Side-chain replacements in a minibinder against a Streptomyces TIGR03086 family protein

The target, a TIGR03086 family protein from Streptomyces: MNSGELLERSLAYALGSVAEVGPAGLGRDTPCAEWDLGELLDHLDDSLEALYEGLTGGRIELFPRADRACGFRTRACAVLGAWAAGPPPSTLVGERPLDVRVMGAVGAVEIAVHGWDVAQACGRPRPIPVALAAELLSVARCVVAEEDRGVRFAAPVVVPPRARADVRLLGFLGRRDSFPR

The starting design, a 73-residue minibinder: DDDDDDDDEIIEELKKILKELERNGGELSDSSIDILFKIAFKPSENKEIRKLLNELFRKYSFFTPFFYRILKK

Backbone model:
């Protein structure tokens, strides 16, 4: 599966999760201990904005941008449209090039995993599709290193070795397959 | 045995890509990136392969500023 397919499938999954969010739920706890549901959604929107900047502007800004003028679905469609338009092969982060395939694959992990977090916060669990999760785990294993544990990622959760790929992906990223209420 | 031989070939390929990366100041050819992704999606529990993949992706992607913006637990 290529990065564009990963990104498309991750956005489709996350759209399903976000569709369940109502304004009254924004204060709910999430699997991300630092964020309530509203803050998690703000971060996810910024992640889509970062992808859009890289696909269309030739540069990704170093700081989060708060622009809540459009909804998640509109941002997701904009990202997919920008990808389909044939972006340049690389974008800049500071003065260094970043390959758009790497950007898209990492973005896909972010989107799917936080899409799962949103669904958990809404009390309507939605497993990440197994085939998608298997591919995303391959990406996550490349980009998450031991030195990231305790800083950006929690320690991995032990799961059965033959667990479904979605359970293995979430465990690798420090999440249980169900989060306590 | 056959899996060990395949792993040795993968390790050699990743080491070649790592040398290219270092020689070219953090850039890789399109063919090297294609090979890197093909290896990344092939399941492996070989510790040397996982270590080389981590090193390559982190050095190539200039990981810190971009991933601090979007990858957060």
């Amino acid at each position: 599966m290529n990065s564009g397919e990963l990104l498309e499938r991750s956005l489709a999954y996350a759209l399903g999760s976000v569709a369940e969010v109502g304004p009254a739920g924004l204060g709910r706890d999430t699997p991300c201990a630092e964020w309530d549901l509203g803050e998690l959604l703000d971060h996810l929107d910024d992640s889509l904005e970062a992808l859009y900047e890289g696909l269309t502007g030739g540069r990704i800004e170093l700081f989060p941008r708060a622009d809540r003028a459009c909804g998640f679905r509109t941002r997701a469609c904009a990202v997919l449209g920008a990808w389909a338009a044939g972006p340049p092969p690389s974008t800049l982060v500071g003065e260094r090039p970043l390959d758009v395939r790497v950007m898209g694959a990492v973005g896909a992990v972010e989107i799917a995993v936080h899409g799962w977090d949103v669904a958990q916060a809404c009390g309507r669990p939605r497993p990440i599709p197994v085939a998608l999760a298997a591919e995303l785990l391959s990406v996550a294993r490349c980009v998450v290193a031991e030195e990231d544990r305790g800083v950006r990622f929690a320690a991995p959760v032990v799961v059965p070795p033959r667990a479904r790929a979605d359970v293995r992906l979430l465990g690798f990223l420090g999440r249980r397959d169900s989060f306590p209420r | 045995d056959d899996d060990d031989d395949d792993d040795d070939e993968i390790i050699e390929e990743l080491k070649k890509i790592l040398k290219e990366l270092e020689r070219n100041g953090g850039e890789l050819s399109d063919s090297s990136i294609d090979i890197l992704f093909k290896i990344a999606f092939k399941p492996s529990e070989n510790k040397e392969i996982r270590k080389l993949l981590n090193e390559l992706f982190r050095k190539y992607s200039f990981f810190t500023p971009f991933f601090y913006r979007i990858l957060k637990k």

The site combines nonpolar target residues, including L98, V102, V106, C142, V143 and F153, with charged ones such as D46, E53, R101 and R152. The binder meets it mainly through its second, third and fourth helices and its C-terminal tail. All structures and binding outcomes here are computational predictions, presumably sensible but not measured. Each round is compared with the reference, the best design so far.

Round 1 makes the replacement I33F and scores about level with the starting design. In the binder's second helix, I33 rests against target D99 and R101. The variant cannot be placed reliably, so the fit of the larger ring is unknown, and I33 stays.

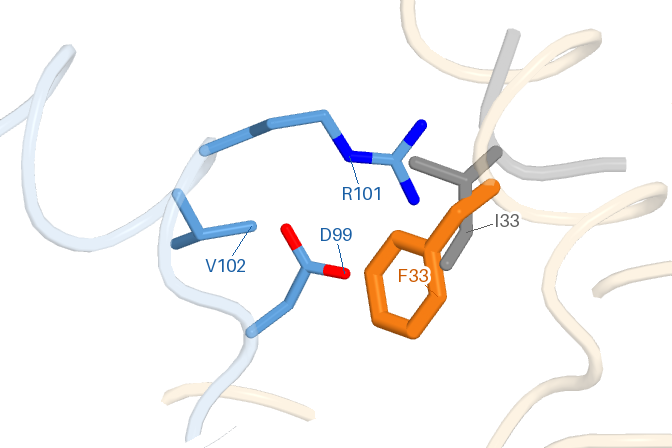
Binder I33F near target D99, R101 and V102, with the old side chain gray, the new one orange and target residues blue. Each close-up shows one of several predicted models, with close polar atoms joined by dashes; the text counts only contacts that most of the models share.

Round 2 pairs F41R with R69Q, and computed binding goes down. Binder F41 lies against target L6, E135, S138 and V139, while binder R69 forms salt bridges with target D46 and E53. The new pose is uncertain, but putting charge on a partly nonpolar patch or removing it from an acidic one could each be costly. Neither replacement is kept.

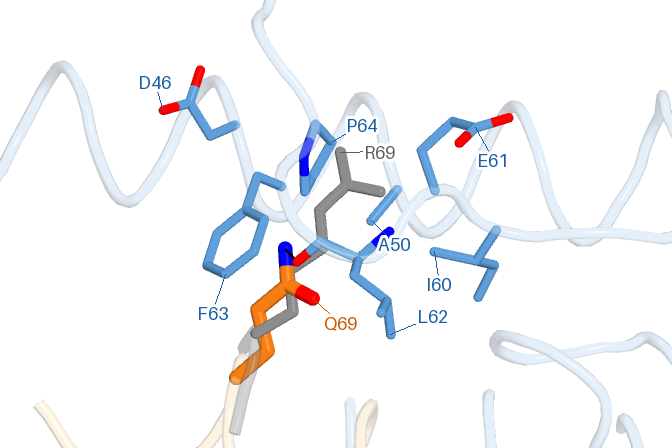
Binder R69Q among target D46, A50 and I60 through P64.

Round 3 combines A40V, K72R and K73L, and scores far above the reference. In the second helix, A40 only grazes target S138 and C142, whereas valine settles against both and V139. In the tail, R72 keeps lysine's contacts with target W35 and H114, adds a salt bridge to E34, and reaches H43 and E110. L73 gives up target R152 but lies against E110, V113, F153 and L173, with a backbone hydrogen bond to R175. Fuller nonpolar packing and the new charge pair may both contribute. All three replacements are carried forward.

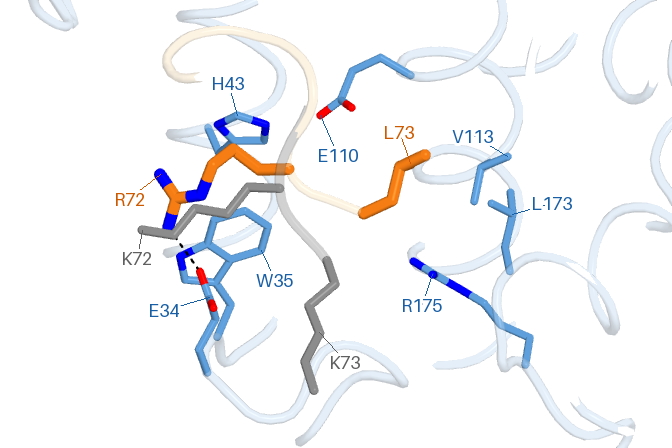
Binder K72R and K73L with target E34, W35, H43, E110, V113, L173 and R175.

In round 4, L53I and F62A together are predicted to be helpful. Position 53, in the third helix, touches target C142 either way. In the fourth helix, F62 by now leans on target V102; alanine sits by R96 and L98 instead, and binder F63 takes up target V102 and V143. Removing one ring may let its neighbor settle, although the two replacements are not tested separately. The pair joins the reference, even though binder R69 loses its bridge to target E53.

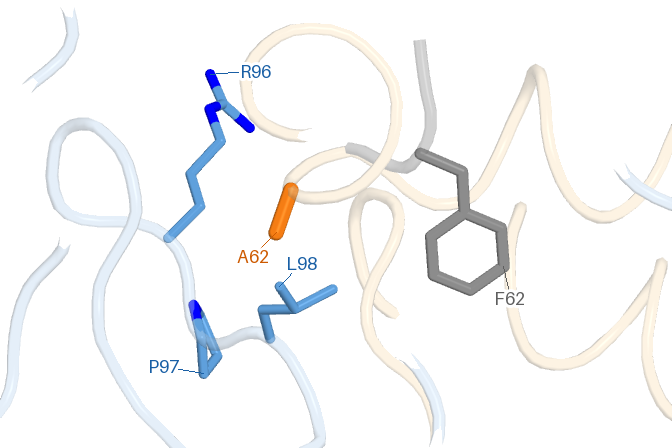
Binder F62A beside target R96, P97 and L98, with the old binder laid onto the new pose.

Round 5 brings N54R, F67M and R72M, leaving computed binding about unchanged. Binder R54 retains a hydrogen bond to the backbone of target R141. M67 keeps target F153 but leaves D148 and R152, and M72 loses the bridge to target E34 while preserving its backbone hydrogen bonds. That bridge may be dispensable, or gains elsewhere may offset it. The reference stands.

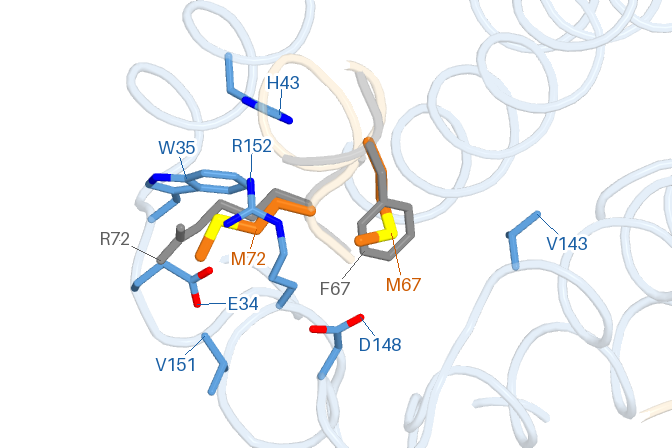
Binder R72M and F67M near target E34, W35, H43, D148 and R152.

With F41L, R58Q and A62G, round 6 scores far below the reference. Leucine hardly reaches the patch that F41 covers, Q58 forfeits a salt bridge to target E147, and glycine only skims target R96 and L98. Glycine may also loosen the fourth helix. Any of these could contribute, and all are dropped.

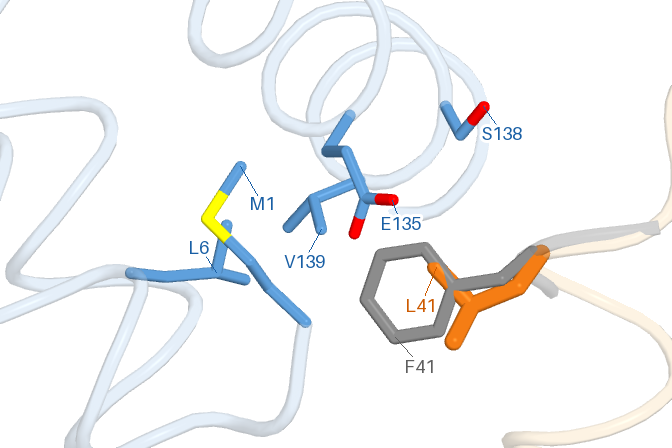
Binder F41L facing target M1, L6, E135, S138 and V139.

Round 7 introduces F37N, E45D and A62Y, and computed binding falls sharply. In the reference, binder F37 covers target R101, V102 and A105, and the loop residue E45 pairs with target R141. No dependable pose emerges, so lost nonpolar surface at 37, shorter reach at 45 and crowding at 62 are only possibilities. The set is discarded.

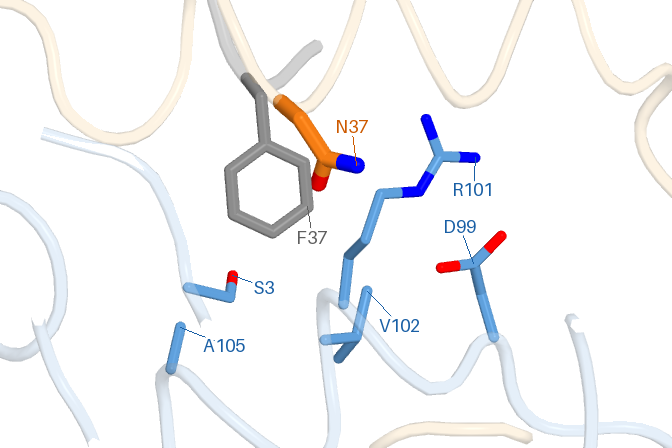
Binder F37N near target R101, V102 and A105, with the variant laid onto the earlier design's pose.

Round 8 tests F57Y alone, which is predicted to be very harmful. Both rings sit against target C142 and V143 from the third helix, so the contacts do not explain the drop. One possibility is that tyrosine's hydroxyl is shielded from water without finding a hydrogen-bond partner. F57 remains.

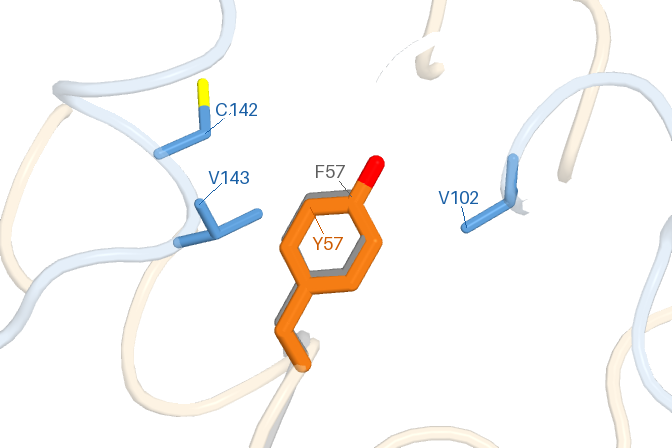
Binder F57Y against target V102, C142 and V143.

E27Q, F37Y and I70P make up round 9, which scores far below the reference. Beforehand, binder E27 touches target P97, F37 lies over target V102 and its neighbors, and I70 meets target S47; afterward, the placement is unclear. Proline could distort the end of the fourth helix, and a hydroxyl at 37 may suit that surface poorly. None is adopted.

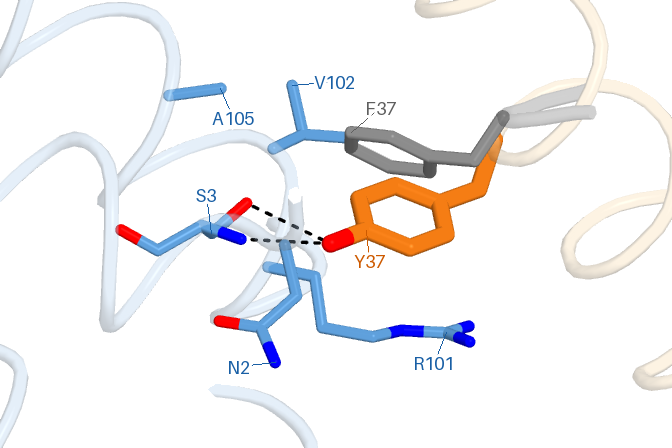
Binder F37Y with target N2, S3, R101, V102 and A105.

In round 10, F41V lowers computed binding. Valine just brushes target E135 and S138 and no longer reaches L6 or V139. This single replacement suggests that being nonpolar is not enough here and that the ring's reach matters, which also fits the earlier leucine and arginine variants. F41 is retained.

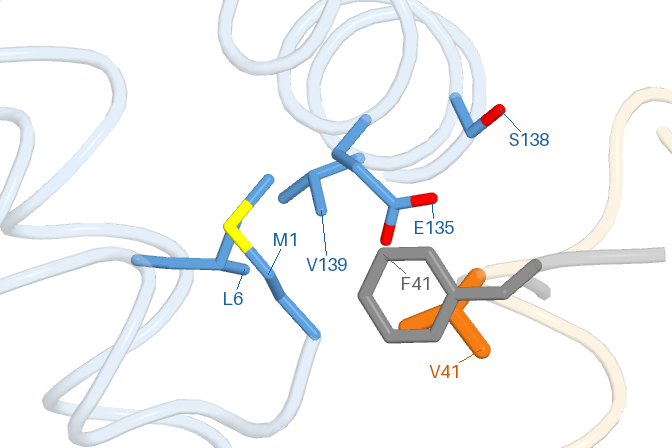
Binder F41V facing target M1, L6, E135, S138 and V139.

Round 11 tries F67S and scores above the reference. The fourth-helix phenylalanine lies against target D148, R152 and F153, whereas serine hydrogen-bonds to R152 through both side chain and backbone. Binder R69 regains target E53, and binder I70 adds a backbone hydrogen bond to target S47, although binder N54 and R58 lose their polar links. A small polar group seems to suit this charged spot and may let the helix seat better. S67 enters the reference.

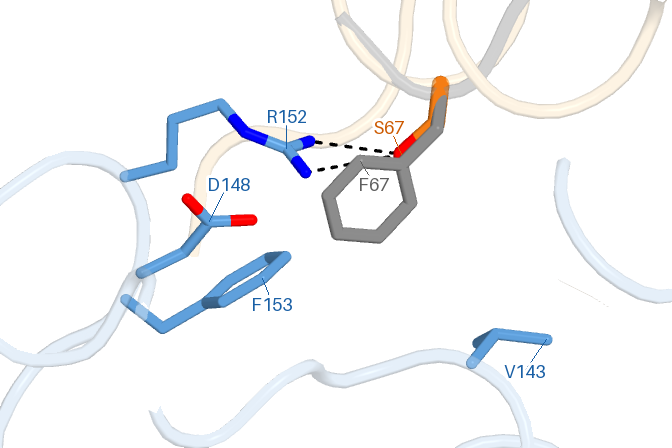
Binder F67S beside target V143, D148, R152 and F153.

Round 12 applies F63Q and L73Q, and computed binding goes down steeply. Binder Q63 keeps target V143 but loses V102. Binder Q73 hydrogen-bonds to the backbone of target L173 and still touches F153, yet withdraws from E110, V113 and H114. Both positions trade nonpolar packing for an amide, a likely cost that cannot be divided between them. The reference is unchanged.

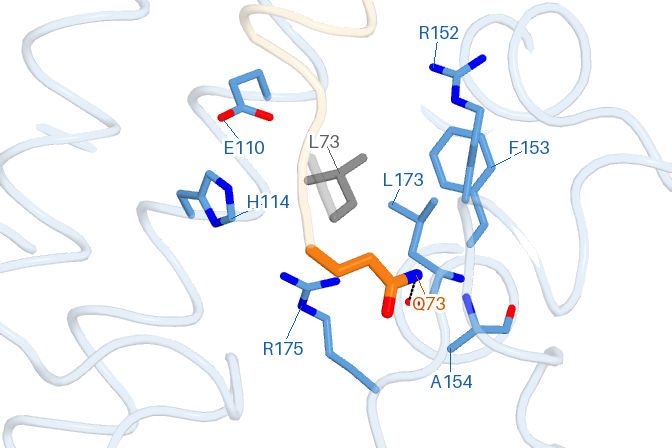
Binder L73Q among target E110, H114, F153, A154, L173 and R175.

R69L, in round 13, is predicted to be strongly harmful. The arginine bridges target D46 and E53, lies along target A50, F63 and P64, and hydrogen-bonds to the backbone of target E61. The variant's pose is unresolved, but leucine can supply neither the charge nor that hydrogen bond. This agrees with the decline when R69Q was present, and R69 stays.

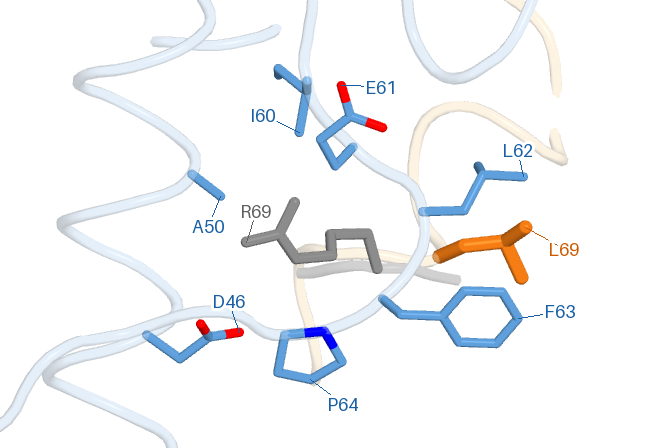
Binder R69L among target D46, A50 and I60 through P64.

Round 14 joins I33R with A62R and scores far below the reference. Binder I33 sits by target D99 and R101, and binder A62 by target R96 and L98, so each new arginine would approach one on the target. Repulsion or crowding is plausible, though there is no trustworthy structure to confirm either. Both are set aside.

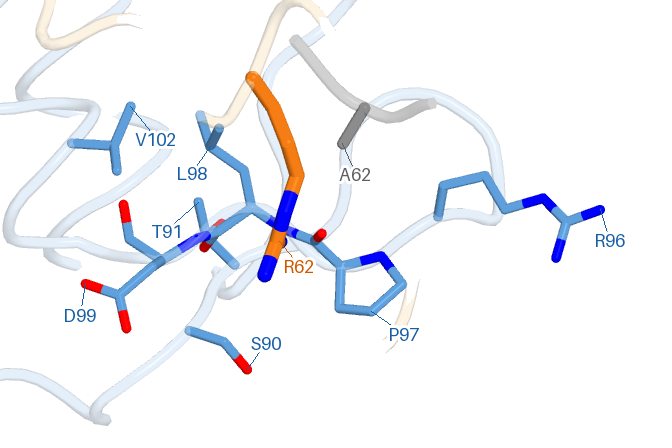
Binder A62R near target R96, P97, L98 and D99, with the variant laid onto the earlier design's pose.

In round 15, D30E is predicted to be harmless, with no clear gain. In the second helix, D30 pairs with target R101 but also lies near the like-charged D99. Glutamate makes only glancing contact with R101, so the lost attraction and relieved repulsion may cancel. The reference keeps D30.

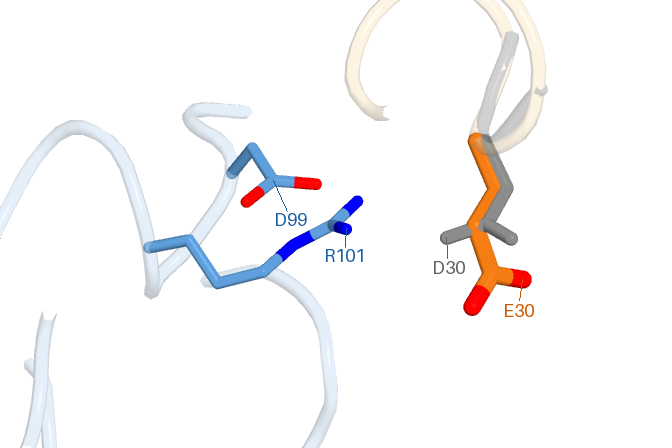
Binder D30E beside target D99 and R101.

Round 16 makes Y68E, and computed binding holds about steady. The fourth-helix tyrosine rests on target R152, while glutamate scarcely meets it and forms no salt bridge despite its opposite charge. The ring apparently contributes little, and the replacement is not taken up.

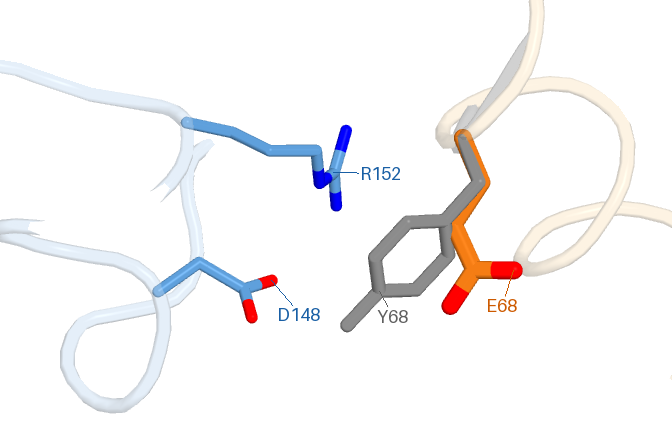
Binder Y68E beside target D148 and R152.

The best design overall comes from round 11. It carries A40V, L53I, F62A, F67S, K72R and K73L, scores far above the start, and has a confidently predicted interface.

Its sequence: DDDDDDDDEIIEELKKILKELERNGGELSDSSIDILFKIVFKPSENKEIRKLINELFRKYSAFTPFSYRILRL

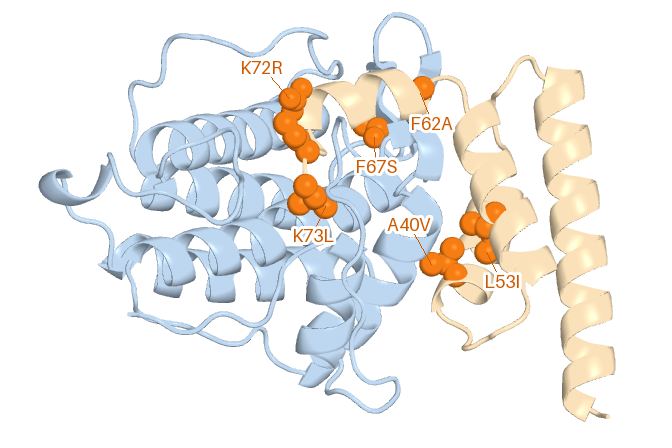
The whole final complex, with the target pale blue, the binder pale orange and side chains that differ from the start as orange spheres.

Against this target, the predictions favor nonpolar anchors combined with well-placed polar groups. Single replacements give the clearest evidence: binder F41 reaching target L6 and V139, F57 against target C142 and V143, R69 between target D46 and E53, and a small hydrogen-bonding S67 beside target R152. Grouped replacements add less certain support for binder F37 and F63 around target V102, V40 by target C142, a compact A62 by target L98, and L73 among target V113, F153 and L173. Binder positions 30 and 68 appear more forgiving.

The predictions argue against shrinking binder F41, adding a hydroxyl to F57 or removing the charge of R69. More tentatively, they also disfavor polar replacements at binder positions 37, 63 and 73, proline at 70, and new arginines next to target R96 and R101.